The target is a sensory transduction regulator from Flavobacteriaceae: MKKLFLTLLFFTGTLYSFSQNMDNSLLGEILEKNADTLGGATGNWKLLYKETPMLCVTDQTNNRMRIISPITESSNLDKDLLLDSMTANFHSALDVKYAISNGILWSVYIHPLKELTPEQIESAISQVYYAATTFGTTFTSTELIFGGGAAKEKSEPKIIEEKTRKF

The starting nanobody, numbered sequentially along its chain, is: QVQLQESGGGLVQPGGSLRLSCAASGFDKFYLSMSWVRQAPGEGREWVSSIYRPGGRTYYADSVKGRFTIARDNVKNTLYLLMDSLKSDDTAVYYCARREVFDLDSVSWGQGTQVTVSS

Predicted starting complex, target first:
Amino acid sequence: MKKLFLTLLFFTGTLYSFSQNMDNSLLGEILEKNADTLGGATGNWKLLYKETPMLCVTDQTNNRMRIISPITESSNLDKDLLLDSMTANFHSALDVKYAISNGILWSVYIHPLKELTPEQIESAISQVYYAATTFGTTFTSTELIFGGGAAKEKSEPKIIEEKTRKF
Amino acid sequence: QVQLQESGGGLVQPGGSLRLSCAASGFDKFYLSMSWVRQAPGEGREWVSSIYRPGGRTYYADSVKGRFTIARDNVKNTLYLLMDSLKSDDTAVYYCARREVFDLDSVSWGQGTQVTVSS
């Protein structure tokens, strides 16, 4: 119909005239907006999100992306932690998973790149973060626990918020 | 480039206490974990304790559980090891180590600080 009308809408700032494939340029802008610190290189970013380190890696040729956060070494996993992680992968981890690679336990989001919206990317960053930080307690990728997947309480890792009190 | 410098070692009697510090320069905050590793004379290196960035999780070798406490001050970018109830077996050079996020096979080491437990 009227490409001319779409061009005019760009000048009015209408957001929804631009339904475009996700690429490294736009992804980099979304990461910069959401991260406390962003570094690395295009397609191989490192970021801090709420003090948690993450990697974002893309392969535009094969239409793939990952957002991953290292949690701990796999030697720190006992049987109960492993089973709780596997249970969470079905229930409370939602779009992310706990997975082991090279002796490290990771919080992992994997998706085709082009099909992602900005909102899905923001959700993915948040889910990777919550799954990483609630490992060992609730094993959830959101602030809300999605039903059916509750992990039991662990006798538990010490929270280190008061380390400014002194020794 | 990140440099690690330990301090706080010394001579202490059995049952005594020490606090080790590890200051990091270069202010790179992209790390997975920081650790204390010790080496007694004529021995290999022995892992002592680690603290992990996500969730602040801490881990200890069985030989030091209940006696040692690892802690990190994020404002000062300093790692601590609080050592209580020291034994002669704790005599070693104590090293601070840091595992990177982007090169998980890469570990940065400090120069070490001597701890001697003797009467």

Every structure and binding outcome here comes from a computed prediction of the interface, with no experiment behind it.

Round 1 makes P54V+F102G, and against the starting design this variant wins on predicted affinity. In the binder's CDR2, P54 rests on target I71 and A132, whereas valine meets target P53, A132 and T133. In CDR3, glycine gives up the packing of F102 against target K46 and L55. Elsewhere, binder K29 gains a salt bridge to target E51, binder L32 reaches target I104, and binder F30 trades target T37 for P53. Neither substitution can take the credit alone, and both are carried forward as the working design.

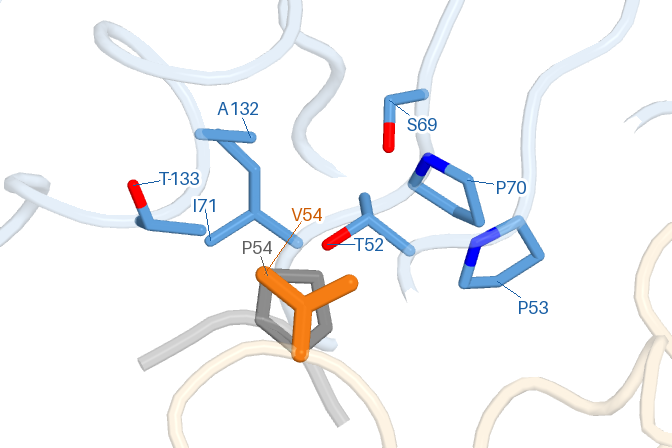
P54V, with the old side chain in gray, the new one in orange, and target residues including P53, I71, A132 and T133 in blue. These views use one predicted model apiece and draw its polar contacts as dashes; some don't hold up in repeat predictions, and the text doesn't count them.

When round 2 introduces V54T into the working design, predicted binding is essentially unchanged. Threonine keeps valine's contacts with target A132 and T133, though not with P53. The two side chains share a small, branched shape, which suggests that size matters more here than a strictly nonpolar surface. Valine stays.

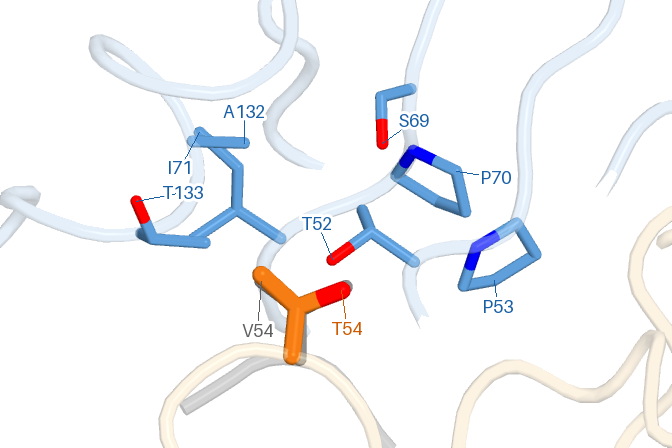
V54T beside target P53, A132 and T133.

Round 3 tries L32N, and the prediction flags a large loss of affinity. This CDR1 leucine lies against target P70 and I104, while asparagine retains only P70. Binder K29 also loses its salt bridge to target E51, and binder Y52 its hydrogen bonds to target E73 and N76. An amide is costly to bury without hydrogen-bond partners, so it may suit this nonpolar patch poorly and unsettle its surroundings. Leucine is kept.

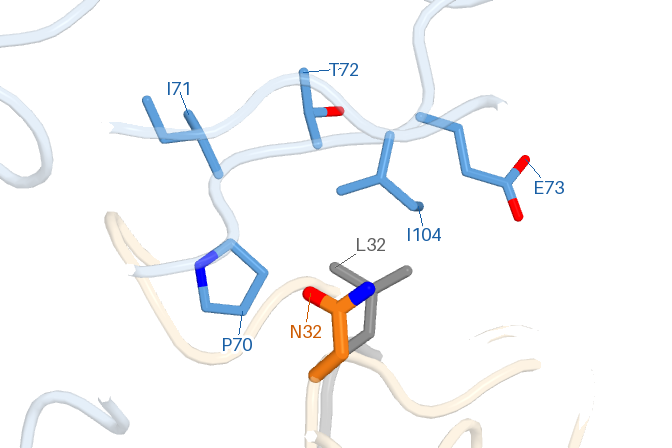
L32N near target P70, E73 and I104.

With K29Y+Y59E in round 4, predicted affinity goes down. In CDR1, K29 leans on target L48 and pairs with target E51, but tyrosine has no charge to offer and only grazes L48. In CDR2, glutamate keeps little of the contact between Y59 and target N76, and the binder shifts on the target. The lost charge pair is a plausible cause, although the two effects cannot be separated. Both substitutions are dropped.

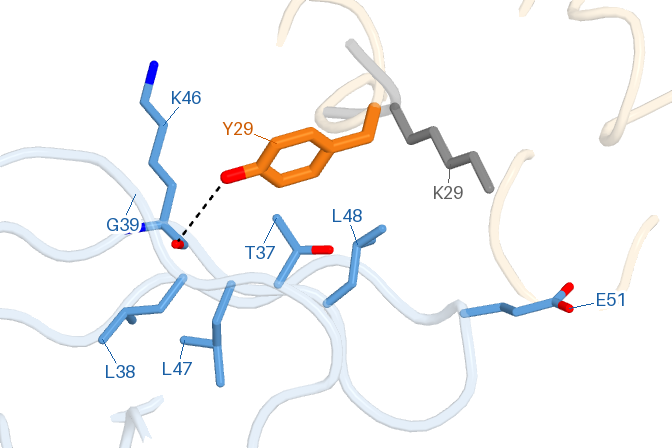
K29Y with target L48 and E51.

Round 5 tests V54Y, which loses to the working design on predicted affinity. Tyrosine still lies against target A132 and T133, but touches target T52 in place of P53. Since contact persists, the likely difficulty is fitting a large ring where a compact side chain sits comfortably. The working design keeps V54.

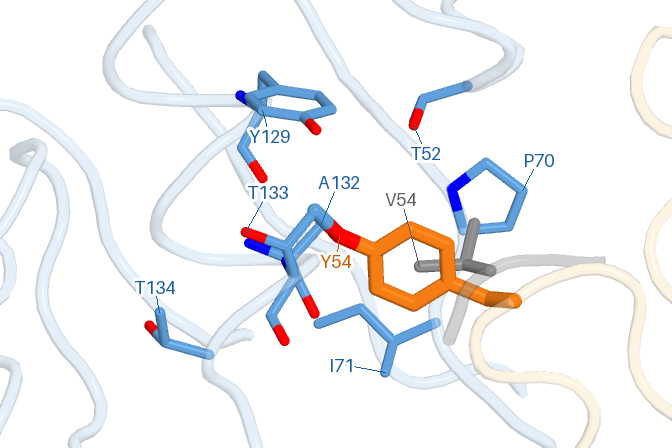
V54Y among target T52, A132 and T133.

Introducing Y59T in round 6 leaves modelled binding about where it was. The binder's tyrosine rests against target N76, which the shorter threonine hardly reaches. That packing therefore seems to contribute little, and the working design is unchanged.

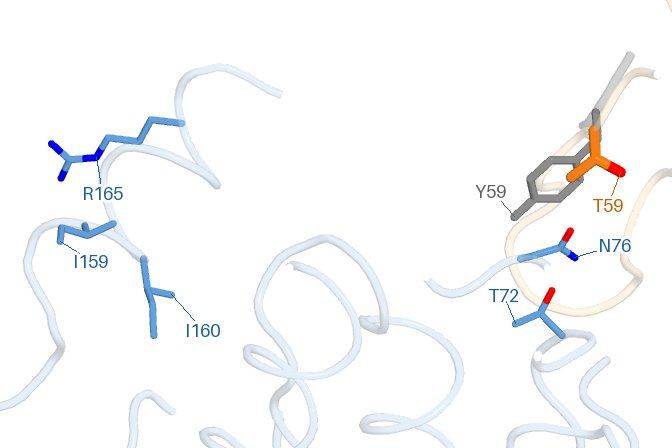
Y59T near target T72 and N76.

For L32V in round 7, the prediction signals no real change in affinity. Valine holds on to target P70 but loses target I104. Meanwhile binder L104 picks up target N102, and binder F30 leaves target P53. Asparagine kept the same P70 contact in round 3 and fared far worse, so nonpolar character appears more important at binder position 32 than reach. L32 remains.

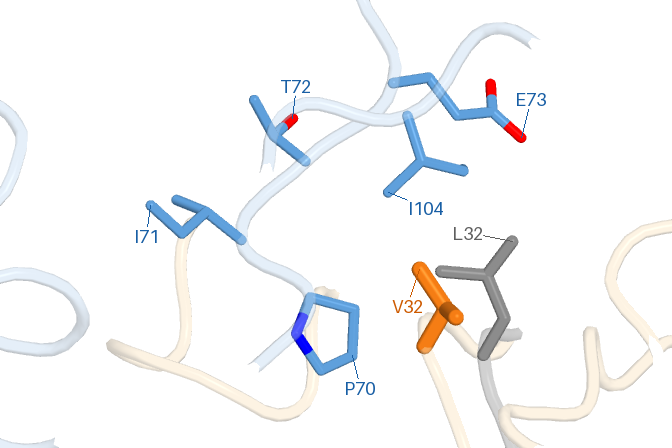
L32V with target P70 and I104.

Round 8 brings R57V, and predicted affinity stays about the same. The CDR2 arginine only brushes target F135 and G136 in the working design, and valine makes no lasting contact. The binder settles in a different position, but there is apparently little to lose at this residue for now. The substitution is not adopted.

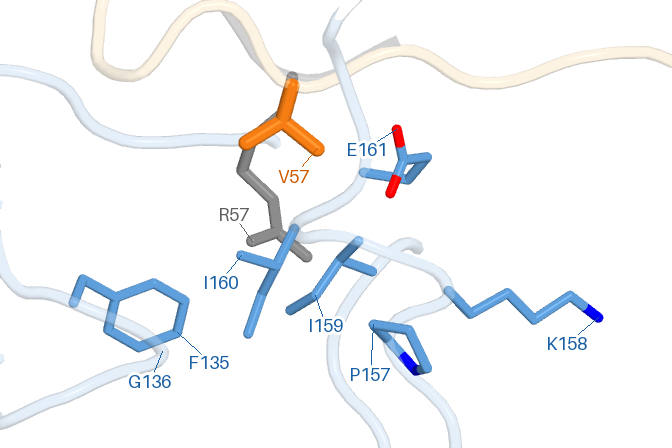
R57V and the target region around F135 and G136.

In round 9, the Y59V variant ties with the working design on predicted affinity. Tyrosine's packing on target N76 gives way to glancing contact with target N76 and I159. Together with round 6, this suggests that the ring is dispensable. It does not pin the round 4 loss on K29Y, however, because neither threonine nor valine tests a negative charge. Y59 stays.

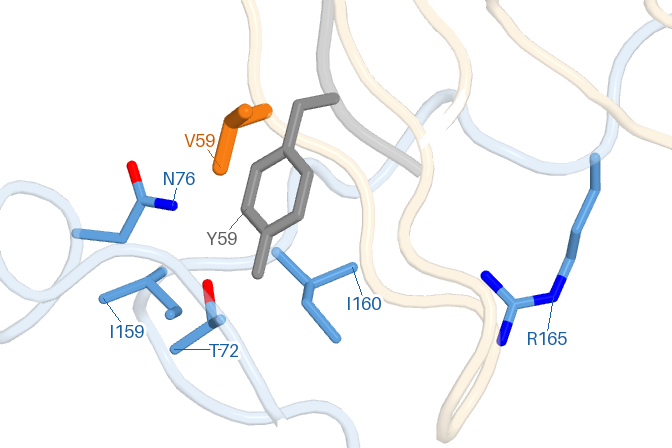
Y59V beside target N76 and I159.

When F30Q+L32Y enters the working design in round 10, predicted binding is greatly weakened. Beforehand, binder F30 spreads over target K46, L47, L48 and P53, and binder L32 covers target P70 and I104. The variant cannot be placed reliably on the target, so its contacts are unknown. Removing an aromatic surface at one CDR1 position and adding bulk at the other could each be harmful, but neither effect is isolated. The pair is discarded.

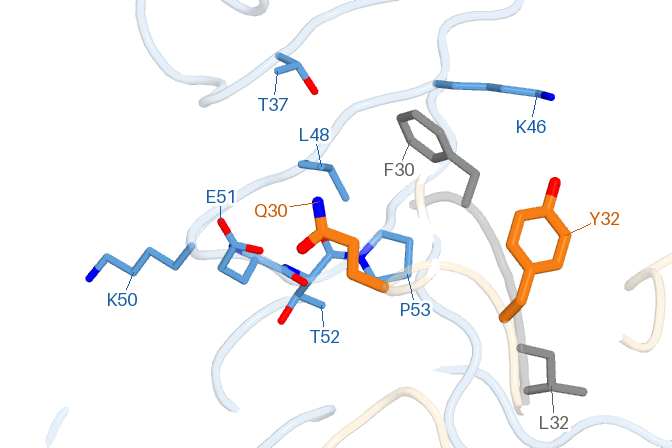
F30Q+L32Y laid onto the working design's pose, with target K46, L48 and P53.

Round 11 makes R53L, for which the prediction indicates little effect on affinity. The CDR2 arginine forms a salt bridge with target E51, hydrogen-bonds to its backbone and lies against target P53. Leucine keeps only the P53 contact, the binder moves, and binder F30 loses target L47. The contacts alone do not explain the tie, though polar interactions often yield little once the cost of shedding water is paid. R53 is retained.

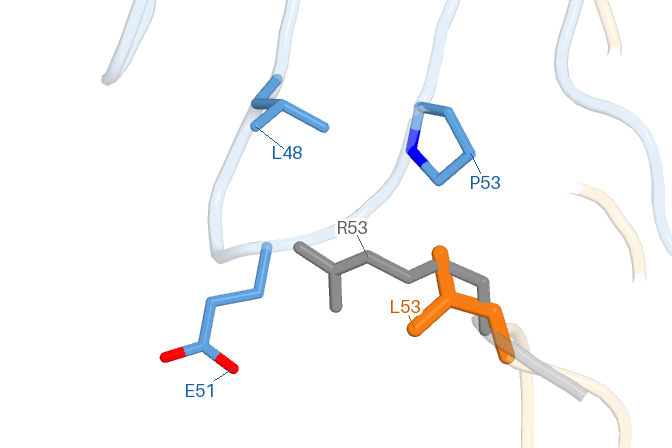
R53L with target L48, E51 and P53.

For V54F in round 12, predicted affinity falls. Like tyrosine, phenylalanine exchanges target P53 for T52 while staying on A132 and T133. Both rings lose and threonine ties, which points to bulk, more than a hydroxyl group, as the problem at binder position 54. Valine again stays.

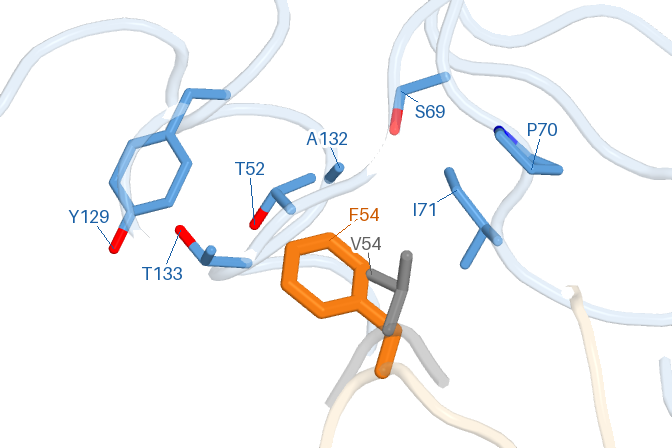
V54F among target T52, A132 and T133.

Round 13 tests Y52E, which draws level with the working design on predicted affinity. This CDR2 tyrosine lies along target T72 and E73 and hydrogen-bonds to target E73, N76 and R165. Glutamate bonds to target T72 and N76, while binder R57 gains a hydrogen bond to the backbone of target I71. One polar network seems to stand in for another, and Y52 is kept.

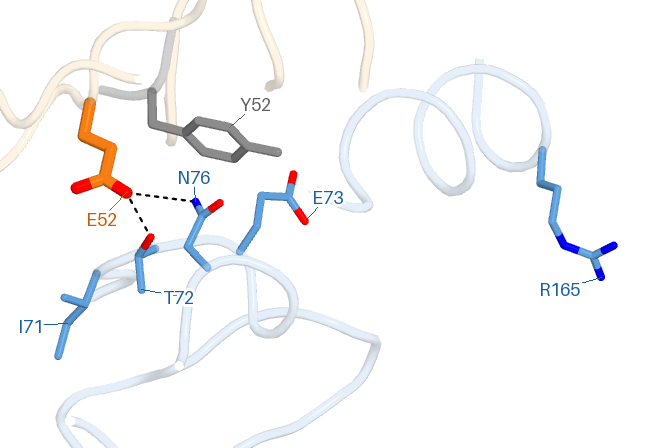
Y52E with target T72, E73, N76 and R165.

Putting L104Y into the working design in round 14 leaves computed binding essentially as it was. The binder's CDR3 leucine touches target I104, whereas tyrosine finds no stable partner. The leucine contact is thus probably a minor one, and the substitution is not carried forward.

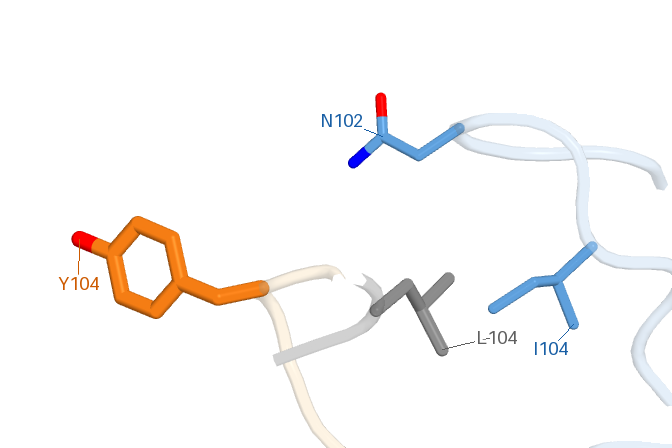
Binder L104Y near target N102 and I104.

Round 15 tries V101Y, and the prediction flags a gain in affinity. Valine in CDR3 touches target L55 and P70. Tyrosine keeps those, extends to target P53 and W106, and hydrogen-bonds to the P53 backbone. Binder L104 also gains target E73 and G103, while binder V54 loses target T133. This nonpolar surface appears to have room for a ring that covers more of it than valine can. Y101 joins the working design.

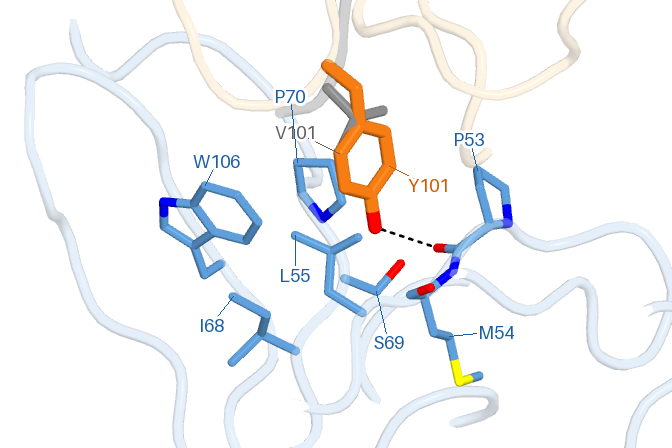
V101Y among target P53, L55, P70 and W106.

With R57E+R99Y in round 16, predicted affinity drops sharply. In the current working design, binder R57 rests on target F135 and bonds to its backbone, while R99 in CDR3 forms a salt bridge with target E73 and touches target F167. Glutamate holds no steady contact, and tyrosine lies on target I104 instead. The binder shifts, its W47 losing target F167 and its L104 losing target E73 and G103. Round 8 makes it tempting to blame R99Y, but that round tested a neutral replacement when R57 was less engaged, so either substitution could contribute. Both arginines stay.

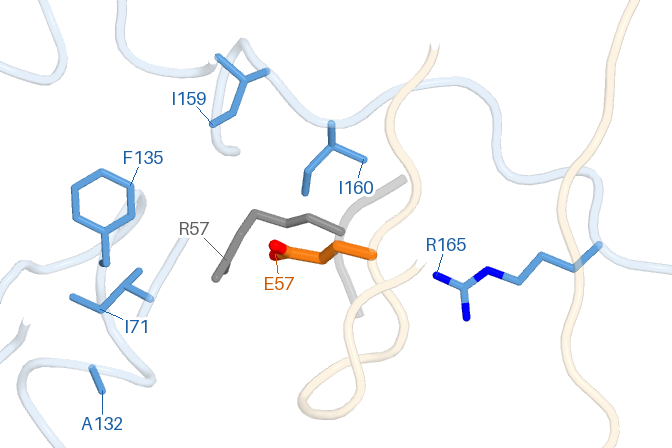
R57E near target I71, A132 and F135.

In round 17, the G102W variant beats the working design on predicted affinity. The CDR3 glycine skims target I104 and W106, yet tryptophan makes no persistent target contact. The gains lie elsewhere, with binder L32 reaching target T72 and binder V54 reaching target I71. Replacing a flexible glycine might steady the loop, but the residue's own contacts do not explain the result. W102 is carried forward.

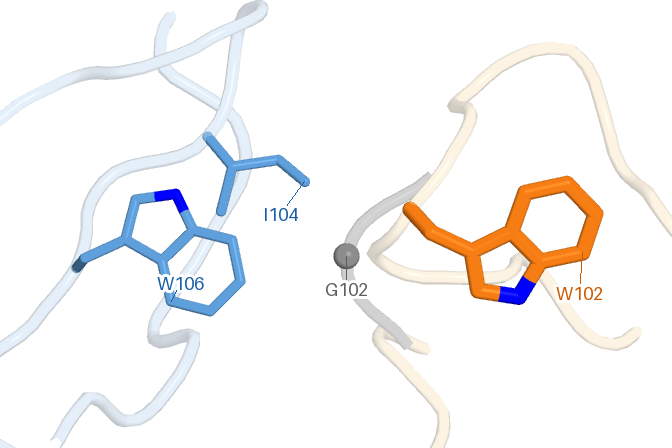
G102W with target I104 and W106.

This working design is the best of the series. It differs from the start by P54V+V101Y+F102W and is predicted to bind far better.

Its sequence is: QVQLQESGGGLVQPGGSLRLSCAASGFDKFYLSMSWVRQAPGEGREWVSSIYRVGGRTYYADSVKGRFTIARDNVKNTLYLLMDSLKSDDTAVYYCARREYWDLDSVSWGQGTQVTVSS

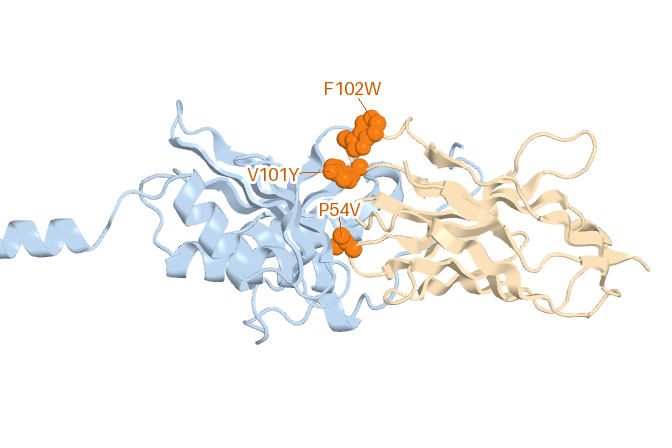
The whole final complex, with the target in pale blue, the binder in pale orange, and side chains that differ from the start as orange spheres.

The predictions favor a binder that covers the target's nonpolar surface around P53, L55, P70, I104 and W106 with side chains sized to each spot. Binder position 101 does better with tyrosine than valine. Position 32 accepts leucine or valine, and position 54, beside target A132, suits a small branched residue such as valine or threonine. Tryptophan is favored over glycine at binder position 102, apparently for an indirect reason.

Around this core, the confidently modelled final interface places binder F30 on target K46 to L48, pairs binder K29 and R99 with target E51 and E73 respectively, and sets the binder's V37, W47, V107 and W109 against target F167. Keeping the aromatic F30 and those positive charges looks prudent, although each was changed only alongside another substitution. Binder positions 52, 53, 57, 59 and 104 tolerate the single replacements tried, without benefit. The predictions disfavor an aromatic ring at binder position 54, a polar amide at 32, and the combinations K29Y+Y59E, F30Q+L32Y and R57E+R99Y.